# Reshaping a minibinder against a stress responsive A/B barrel protein

Our target is a stress responsive A/B barrel domain protein from Eubacteriales, or possibly one domain of it: MVKHIVCYKFKDNSRENLDRATAALLSMRFNVPQVLSVEAGADFVGSARSYDLALAVTLKSREDLEEYQKNEFHCKEVKPVMHELTEKSVSVDFEFDQA

Our starting design is an 86-residue minibinder: GRRRLSERERRKRAYKRAILERELQQLERAQDLLKRARAAGDPQLAAEVEEFVAIMRRIMESLREELRDDDFYEEFWPRLDRILRR

Co-folded model of the target and the binder:
């Protein structure tokens, strides 16, 4: 299993913009075949090192992560929304065993 | 003289209608998926779909408020209500 984690910093973290981004990210669960699960949520701590919204995607393998990154829906329907709303992001990809 | 919609304004309205149609179709598919997830006893998928529907409800209600006085979009709101009642 692979976990794909992204933390986003928004240009404007209004509720409206956070909702738009969250909906776009969650929609990948139903539109990207490689996505086994998706979680997305706005930060509630707001510390000096906090970002505004986190994404966690579960995929079967590194190969499926590559296919996810190339996926037409992800590239054409999700990435443009995230690029419009966010100023920067950081990511981690790691392997794990499902229990 | 009377104001006519420019080509730019016509394109914006057509684009916005296309987005509304797409979002309503996606929401309808999500409600259908929710029903199937509950029937199959898949609570994780059901929770994921419920979260998506809740957020889409907020987005669509905000759009309804923004567009409430524009008859160009009036047909979408009864359809939205039917989908969300399911």
């Amino acid at each position: 299993m692979v976990k794909h984690i992204v933390c986003y910093k928004f240009k404007d973290n209004s509720r409206e913009n956070l909702d738009r981004a969250t909906a776009a990210l969650l929609s990948m669960r139903f539109n990207v075949p490689q996505v086994l699960s998706v979680e997305a949520g706005a930060d509630f701590v707001g510390s000096a090192r906090s970002y505004d919204l986190a994404l966690a995607v579960t995929l079967k393998s590194r190969e499926d992560l590559e296919e996810y990154q190339k996926n037409e829906f992800h590239c054409k329907e999700v990435k443009p929304v995230m690029h419009e709303l966010t100023e920067k992001s950081v990511s981690v990809d790691f392997e794990f065993d499902q229990a | 003289g009377r104001r006519r919609l420019s080509e730019r304004e016509r394109r914006k309205r057509a684009y916005k209608r296309a987005i509304l149609e797409r979002e309503l179709q996606q929401l309808e598919r999500a409600q259908d998926l929710l029903k199937r997830a509950r029937a199959a006893g898949d609570p994780q998928l059901a929770a994921e779909v419920e979260e998506f529907v809740a957020i889409m409800r907020r987005i669509m209600e905000s759009l309804r408020e923004e567009l409430r006085d524009d008859d160009f979009y009036e047909e979408f709101w009864p359809r939205l209500d039917r989908i969300l009642r399911r």

The site is a largely helical face of the target, where a nonpolar patch of Ala23, Leu26 and Phe30 lies among charged residues. The binder meets it with two helices. From the first, Arg22 forms a salt bridge with target Glu77, and Leu33 rests on target Phe30. From the second, Leu45, Val49, Glu51, Phe52, Ile55 and Ile59 line the target from Phe30 back to Asp19, while Glu48 pairs with target Arg29 and Arg58 with target Asp19.

Every structure and outcome here is a computer's prediction, and none is a laboratory measurement. Each trial starts from the best design so far.

## Arg22 to Lys

Bearing the Arg22 to Lys change, the binder is predicted to bind the target more strongly. This first-helix position keeps its positive charge and its salt bridge to target Glu77. Nearby, binder Glu23 picks up a salt bridge to target Arg20, which may account for the gain. We carry Lys22 forward.

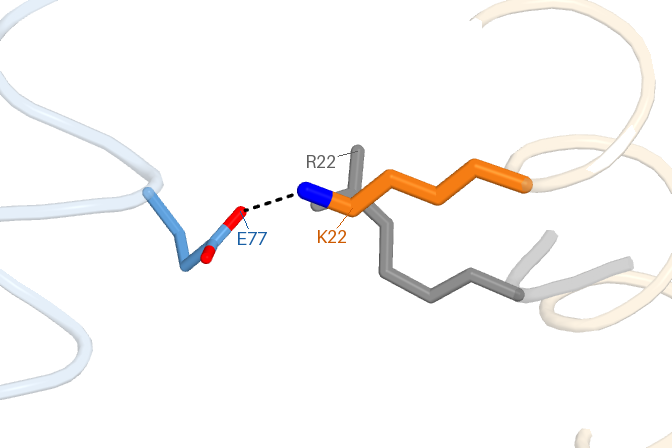
Arg22 to Lys beside target Glu77, with the old side chain gray, the new one orange and target residues blue. Only one of the repeated predictions is pictured each time, with dashes for its possible hydrogen bonds; the text follows the consensus of the predictions, so the two can differ.

## Glu23 to Leu

I'd call Glu23 to Leu a predicted loser for binding. Leucine has no charge to offer target Arg20 and finds no lasting contact in exchange. Binder Leu45 also comes away from target Phe30. The lost charge pair seems the likeliest cause, and Glu23 stays.

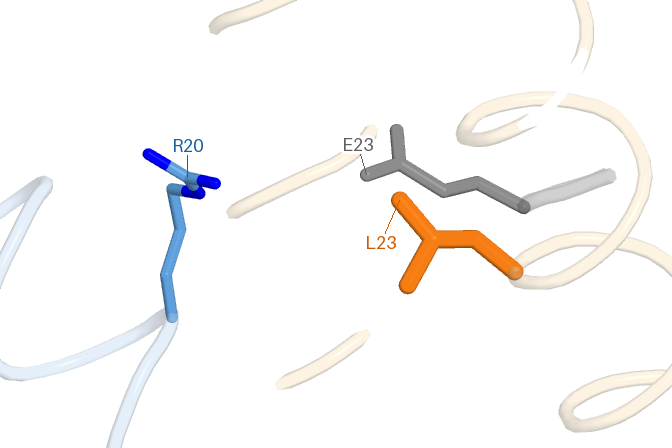
Glu23 to Leu, with target Arg20.

## Glu48 to Asp

Against the target, the Glu48 to Asp variant is modelled as roughly on par with the best design so far. The shorter acid, on the second helix, still lies against target Arg29 and pairs with it, but no longer reaches target Phe30. That extra reach apparently matters little. We keep Glu48.

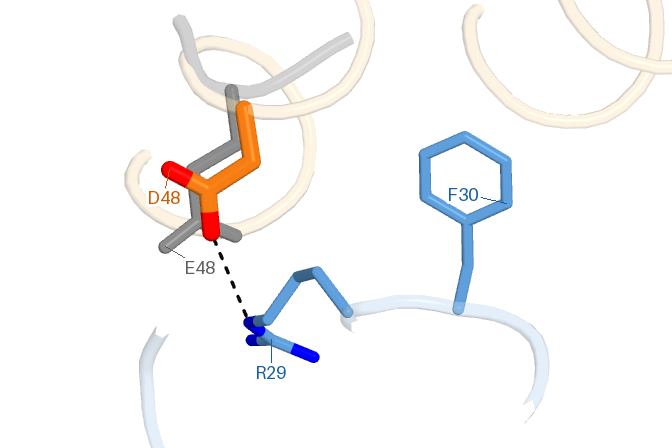
Glu48 to Asp, with target Arg29 and Phe30.

## Arg8 to Gly and Glu51 to Ala

Compared with the best design so far, the binder carrying Arg8 to Gly and Glu51 to Ala shows essentially no change in predicted affinity. Position 8 has no consistent contact in either form. Glu51 rests on target Leu26, which alanine only grazes, and binder Glu48 slips off target Phe30. These contacts look dispensable, but neither change is kept.

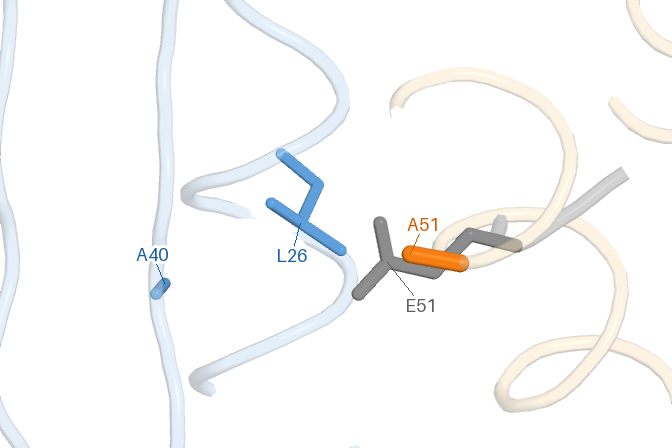
Glu51 to Ala, with target Leu26 and Ala40.

## Arg58 to His and Leu63 to Tyr

Applied together, Arg58 to His and Leu63 to Tyr strongly disfavor binding in the prediction. Arg58 pairs with target Asp19, despite the like charge of target Arg15 nearby, and Leu63 only brushes target Arg20. The variant has no reliable placement, so we cannot read its contacts. Histidine, shorter and mostly uncharged, may lose the salt bridge, or tyrosine may crowd the interface. Both are dropped.

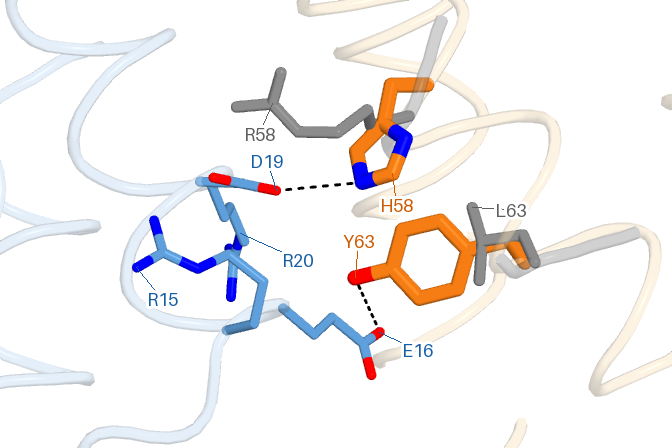
Arg58 to His and Leu63 to Tyr, with target Arg15, Glu16, Asp19 and Arg20.

## Phe52 to Gln

With Phe52 changed to Gln, the binder is expected to bind far less strongly. The ring sits in the middle of the site, against target Ala23, Ser27 and Phe30. With glutamine, no trustworthy complex emerges. A flexible polar side chain is probably a poor replacement for a broad nonpolar surface here, and Phe52 stays.

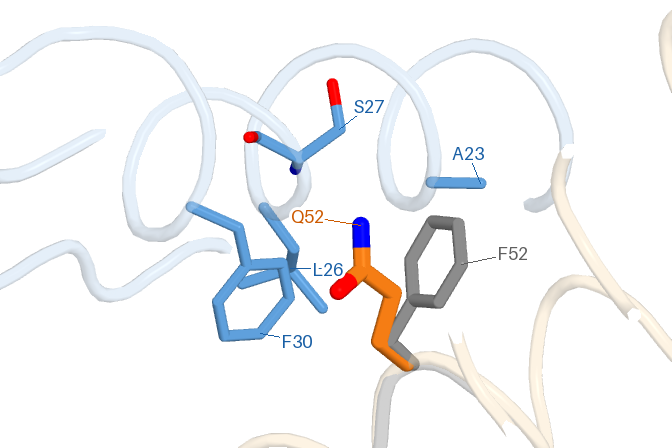
Phe52 to Gln, laid onto the earlier design's pose, with target Ala23, Leu26, Ser27 and Phe30.

## Ile59 to Met

Ile59 to Met is, I'd say, a loser for predicted binding. Methionine keeps isoleucine's contacts with target Asp19 and Arg20 and extends to target Ala23. However, the salt bridge from binder Glu23 to target Arg20 disappears, which may outweigh the added packing. We keep Ile59.

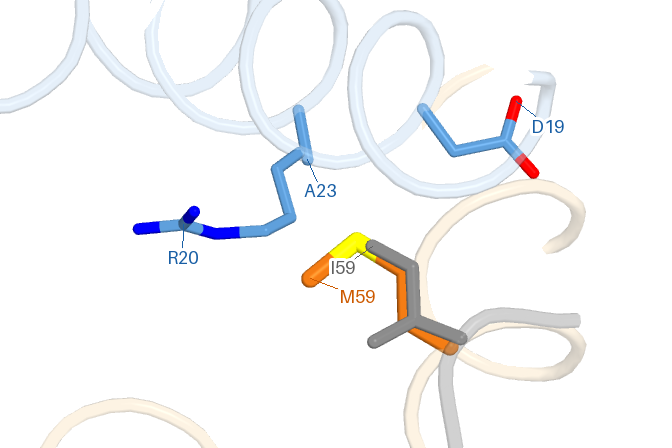
Ile59 to Met, with target Asp19, Arg20 and Ala23.

## Glu23 to Leu, Leu33 to Ile, Leu45 to Val and Phe52 to Met

The variant with Glu23 to Leu, Leu33 to Ile, Leu45 to Val and Phe52 to Met performs worse in the model than the best design so far. Leu23 again gives up the salt bridge to target Arg20, although binder Tyr15 now hydrogen-bonds to that arginine. Ile33 stays on target Phe30, while the shorter Val45 leaves it and just skims target Arg29. Met52 keeps target Ser27 and Phe30, trading Ala23 for Leu26. Glu23 to Leu is unfavorable alone, so we cannot tell what the others cost. None is kept.

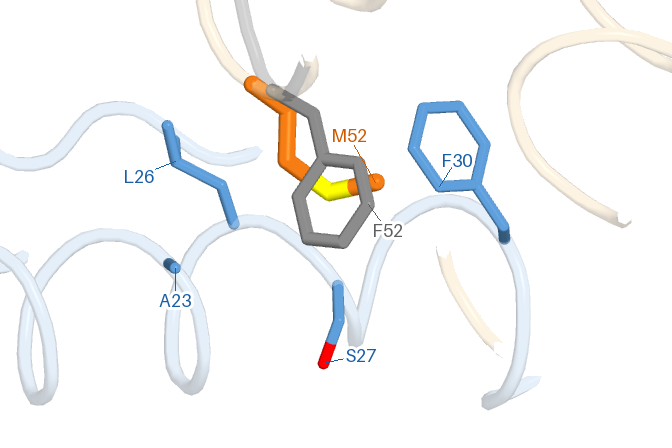
Phe52 to Met, with target Ala23, Leu26, Ser27 and Phe30.

## Glu51 to Trp and Arg58 to Tyr

Relative to the best design so far, the binder carrying Glu51 to Trp and Arg58 to Tyr shows a large loss of computed affinity. The original residues touch target Leu26 and pair with target Asp19, respectively; the variant cannot be placed with confidence. Tyrosine cannot form that salt bridge, and tryptophan may be too bulky. Either could be responsible, and we discard both.

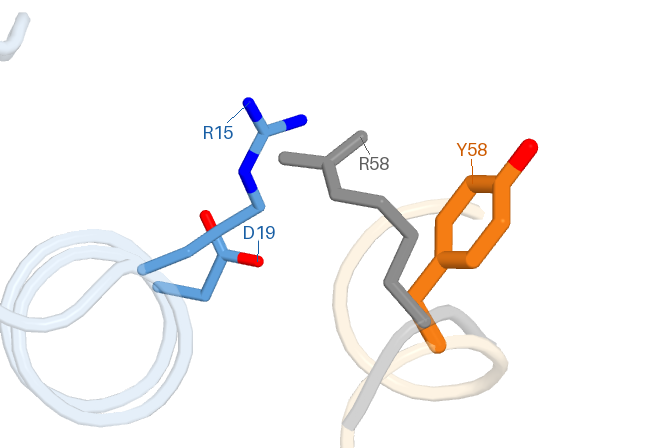
Arg58 to Tyr, with target Arg15 and Asp19.

## Phe52 to Met

Applied alone, Phe52 to Met is predicted to disfavor binding heavily. The ring's packing on target Ala23, Ser27 and Phe30 gives way to an uncertain pose. Methionine is nonpolar, so the ring's shape probably matters too. The contacts do not explain why it fares less badly with three other changes beside it. Phe52 stays.

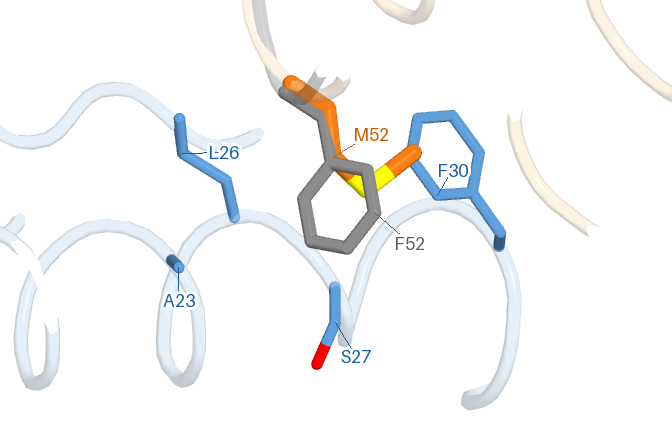
Phe52 to Met, laid onto the earlier design's pose, with target Ala23, Leu26, Ser27 and Phe30.

## Arg29 to Lys, Glu48 to Asp, Glu51 to Lys and Ile55 to Val

Bearing Arg29 to Lys, Glu48 to Asp, Glu51 to Lys and Ile55 to Val, the binder is modelled to bind more strongly. Binder position 29 makes no lasting contact either way. Asp48 holds the salt bridge to target Arg29, letting go of target Phe30, and Lys51 only grazes target Leu26 and Glu39. Val55 keeps target Asp19 and Thr22 and adds Ala23.

Elsewhere, binder Ala30 settles on target Phe30, binder Phe52 on target Leu26 and binder Met56 on target Ala23, while binder Leu45 leaves target Phe30. Perhaps the smaller valine lets the helices sit closer, but no single change can take the credit. All four go forward.

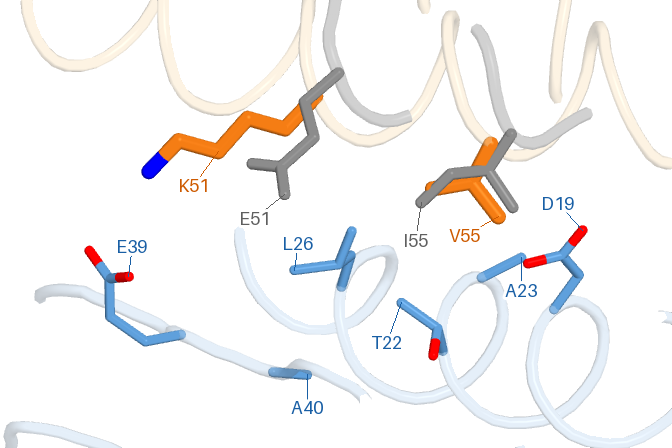
Ile55 to Val and Glu51 to Lys, with target Asp19, Thr22, Ala23, Leu26, Glu39 and Ala40.

## Gln26 to Leu, Asp48 to Ala, Arg58 to Phe and Leu63 to Ala

I'd call the combination of Gln26 to Leu, Asp48 to Ala, Arg58 to Phe and Leu63 to Ala a heavy predicted loser. Beforehand, Gln26 lightly touches target Ser27, Asn31 and Phe73, and Leu63 brushes target Arg20. Asp48 and Arg58 pair with target Arg29 and Asp19, at opposite ends of the nonpolar patch. Removing both charges could explain why no dependable pose remains. We keep none of these.

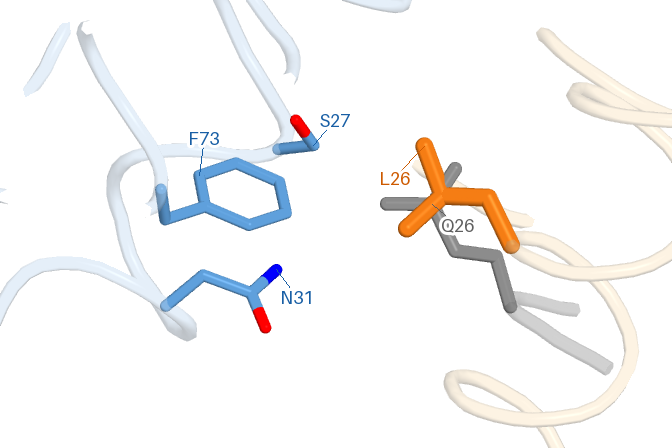
Gln26 to Leu, with target Ser27, Asn31 and Phe73.

## Ile19 to Glu and Glu66 to Lys

Against the target, the variant with Ile19 to Glu and Glu66 to Lys is predicted to outperform the best design so far. Glu66, on the second helix, sits near another acid, target Glu16, and lysine turns that repulsion into a salt bridge. Ile19 has no regular partner, whereas Glu19 just reaches the oppositely charged target Arg20. Binder Gln26 and Lys29 also gain hydrogen bonds to target Asn31, and Lys29 leans on target Phe30. Better charge matching is a plausible reason, though we cannot separate the two changes. Both are carried forward.

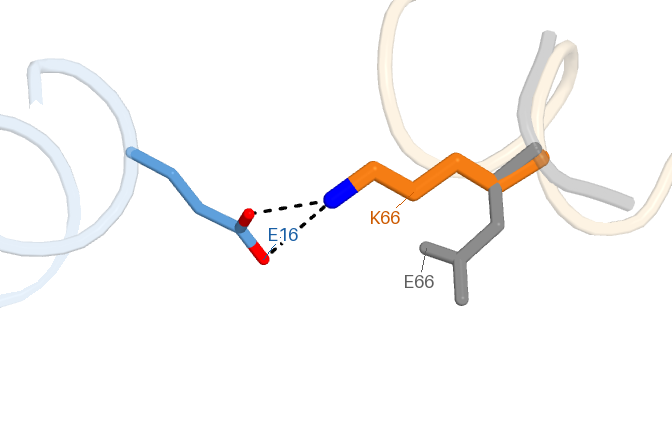
Glu66 to Lys, with target Glu16.

## Gln26 to Leu

Next to the best design so far, the binder carrying Gln26 to Leu shows about the same predicted affinity. Glutamine hydrogen-bonds to target Asn31 and rests on target Phe73; leucine packs against target Phe30 instead. It looks like an even trade, and suggests this change was not the main trouble in its earlier combination. Gln26 stays.

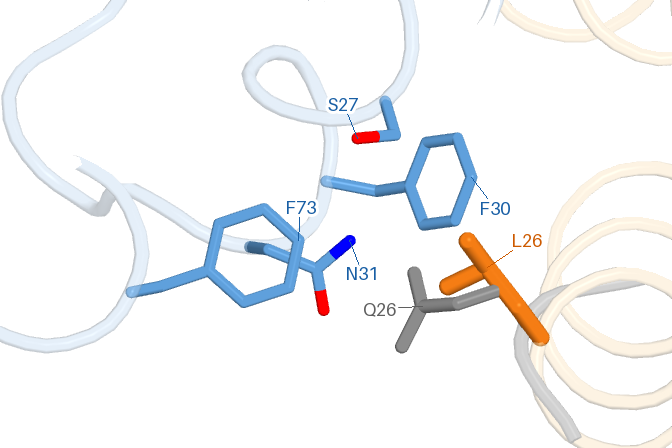
Gln26 to Leu, with target Ser27, Phe30, Asn31 and Phe73.

## Phe52 to Trp and Val55 to Arg

Made together, Phe52 to Trp and Val55 to Arg sharply disfavor modelled binding. Phe52 spans target Ala23, Leu26, Ser27 and Phe30, and Val55 fits against target Asp19 and Ala23. The variant finds no convincing position. Both replacements are larger, so crowding is a reasonable guess, and neither is kept.

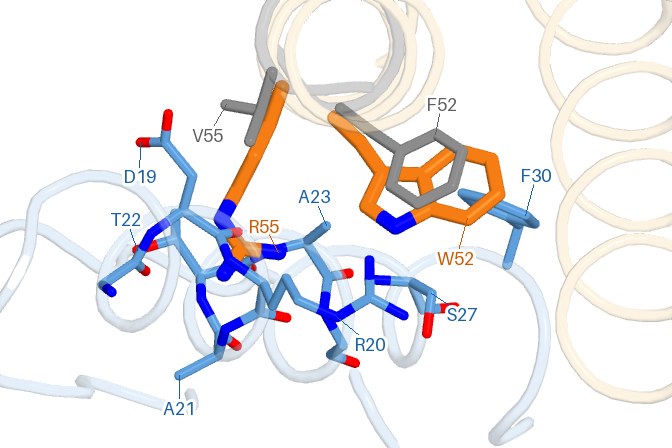
Phe52 to Trp and Val55 to Arg, laid onto the earlier design's pose, with target Leu18 through Ala24, Ser27 and Phe30.

## Glu23 to His, Phe52 to Val, Val55 to Met and Ile59 to Leu

With Glu23 to His, Phe52 to Val, Val55 to Met and Ile59 to Leu, the binder is expected to bind much more weakly. These changes remove an acid paired with target Arg20, shrink the central side chain, and reshape the neighbors of target Asp19, Arg20 and Ala23. The resulting pose is too uncertain to interpret. Losing the ring might be enough, judging by the single changes at 52. All four are dropped.

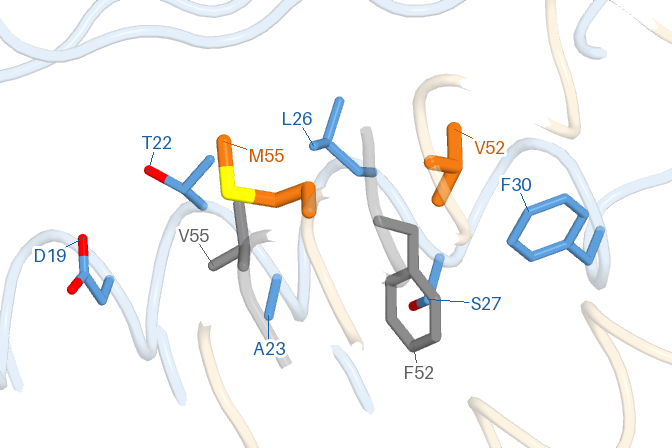
Phe52 to Val and Val55 to Met, with target Asp19, Thr22, Ala23, Leu26, Ser27 and Phe30.

## Ile59 to Arg

I'd call Ile59 to Arg a predicted winner for binding. Arginine preserves the packing on target Asp19 and Arg20, and binder Tyr15 gains a hydrogen bond to target Glu84. Yet the new positive charge sits close to target Arg20, so the contacts explain the gain only partly. A polar tip may suit this charged surroundings better than isoleucine or methionine does. We carry Arg59 forward.

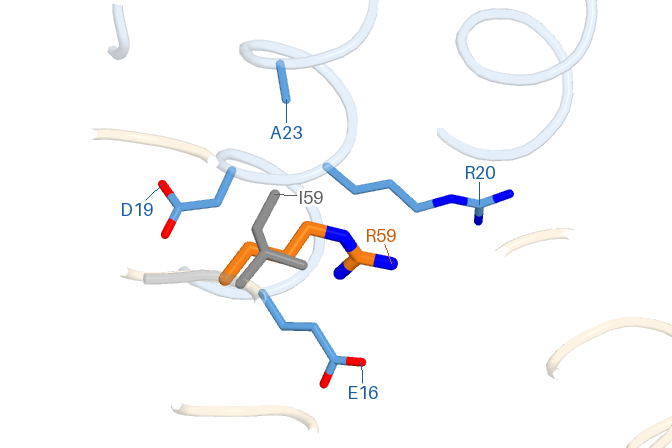
Ile59 to Arg, with target Glu16, Asp19, Arg20 and Ala23.

## Lys22 to Ala, Ala30 to Arg, Met56 to Tyr and Arg59 to Gln

In the model, the variant with Lys22 to Ala, Ala30 to Arg, Met56 to Tyr and Arg59 to Gln performs far worse than the best design so far. Alanine cannot keep the salt bridge to target Glu77. Bulkier side chains replace Ala30, against target Phe30, and Met56, against target Ala23, while Gln59 shortens the side chain beside target Asp19 and Arg20. Without a credible pose we cannot apportion the blame, and none is kept.

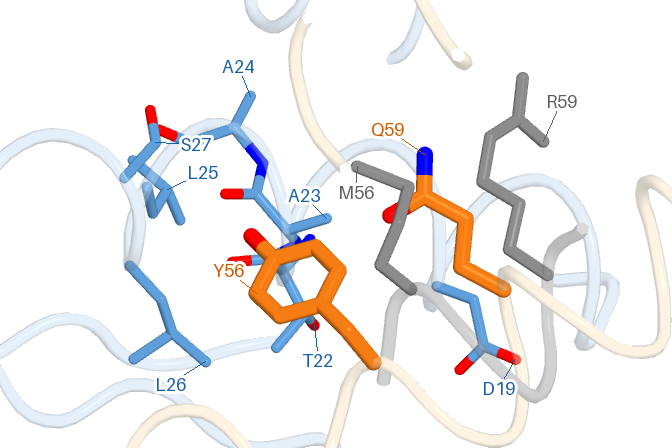
Met56 to Tyr and Arg59 to Gln, laid onto the earlier design's pose, with target Asp19 and Thr22 through Ser27.

## What this target wants

The best design overall comes from the Ile59 to Arg trial: GRRRLSERERRKRAYKRAELEKELQQLEKAQDLLKRARAAGDPQLAADVEKFVAVMRRRMESLREKLRDDDFYEEFWPRLDRILRR

It carries Glu19, Lys22, Lys29, Asp48, Lys51, Val55, Arg59 and Lys66. It is predicted to bind far better than the start, with a confidently modelled interface.

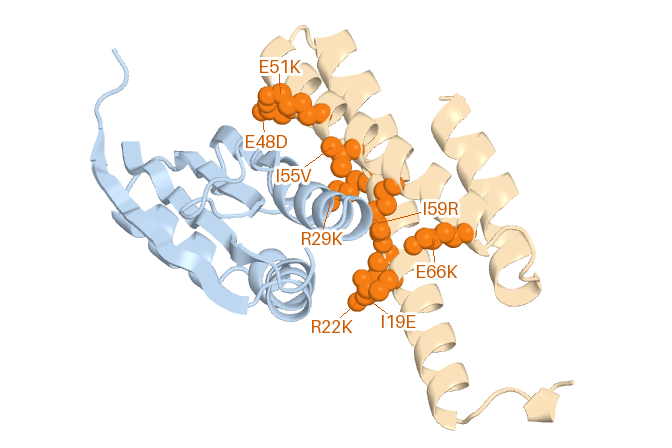
The whole final complex, with the target pale blue, the binder pale orange and side chains that differ from the start as orange spheres.

At the center, the predictions favor phenylalanine at binder position 52, lying across target Ala23, Leu26, Ser27 and Phe30. Nonpolar neighbors complete the fit: Val55 and Met56 by target Ala23, and Ala30 and Leu33 on target Phe30.

Around that core, they favor matched charges: Lys22 for target Glu77, an acid at 48 for target Arg29, Arg58 for target Asp19 and Lys66 for target Glu16. Target Arg20 appears to want an acidic partner, supplied earlier by binder Glu23 and in the final complex by Glu19. Arginine is favored at 59, even beside a like charge. Binder Tyr15 hydrogen-bonds to target Arg20 and Glu84, and binder Gln26 and Lys29 to target Asn31, though position 26 also accepts leucine and position 51 tolerates several side chains.

The predictions argue most clearly against replacing Phe52, and also against leucine at 23 or methionine at 59. They discourage removing Arg58 or adding bulk around the core as well, although that evidence comes only from combined changes.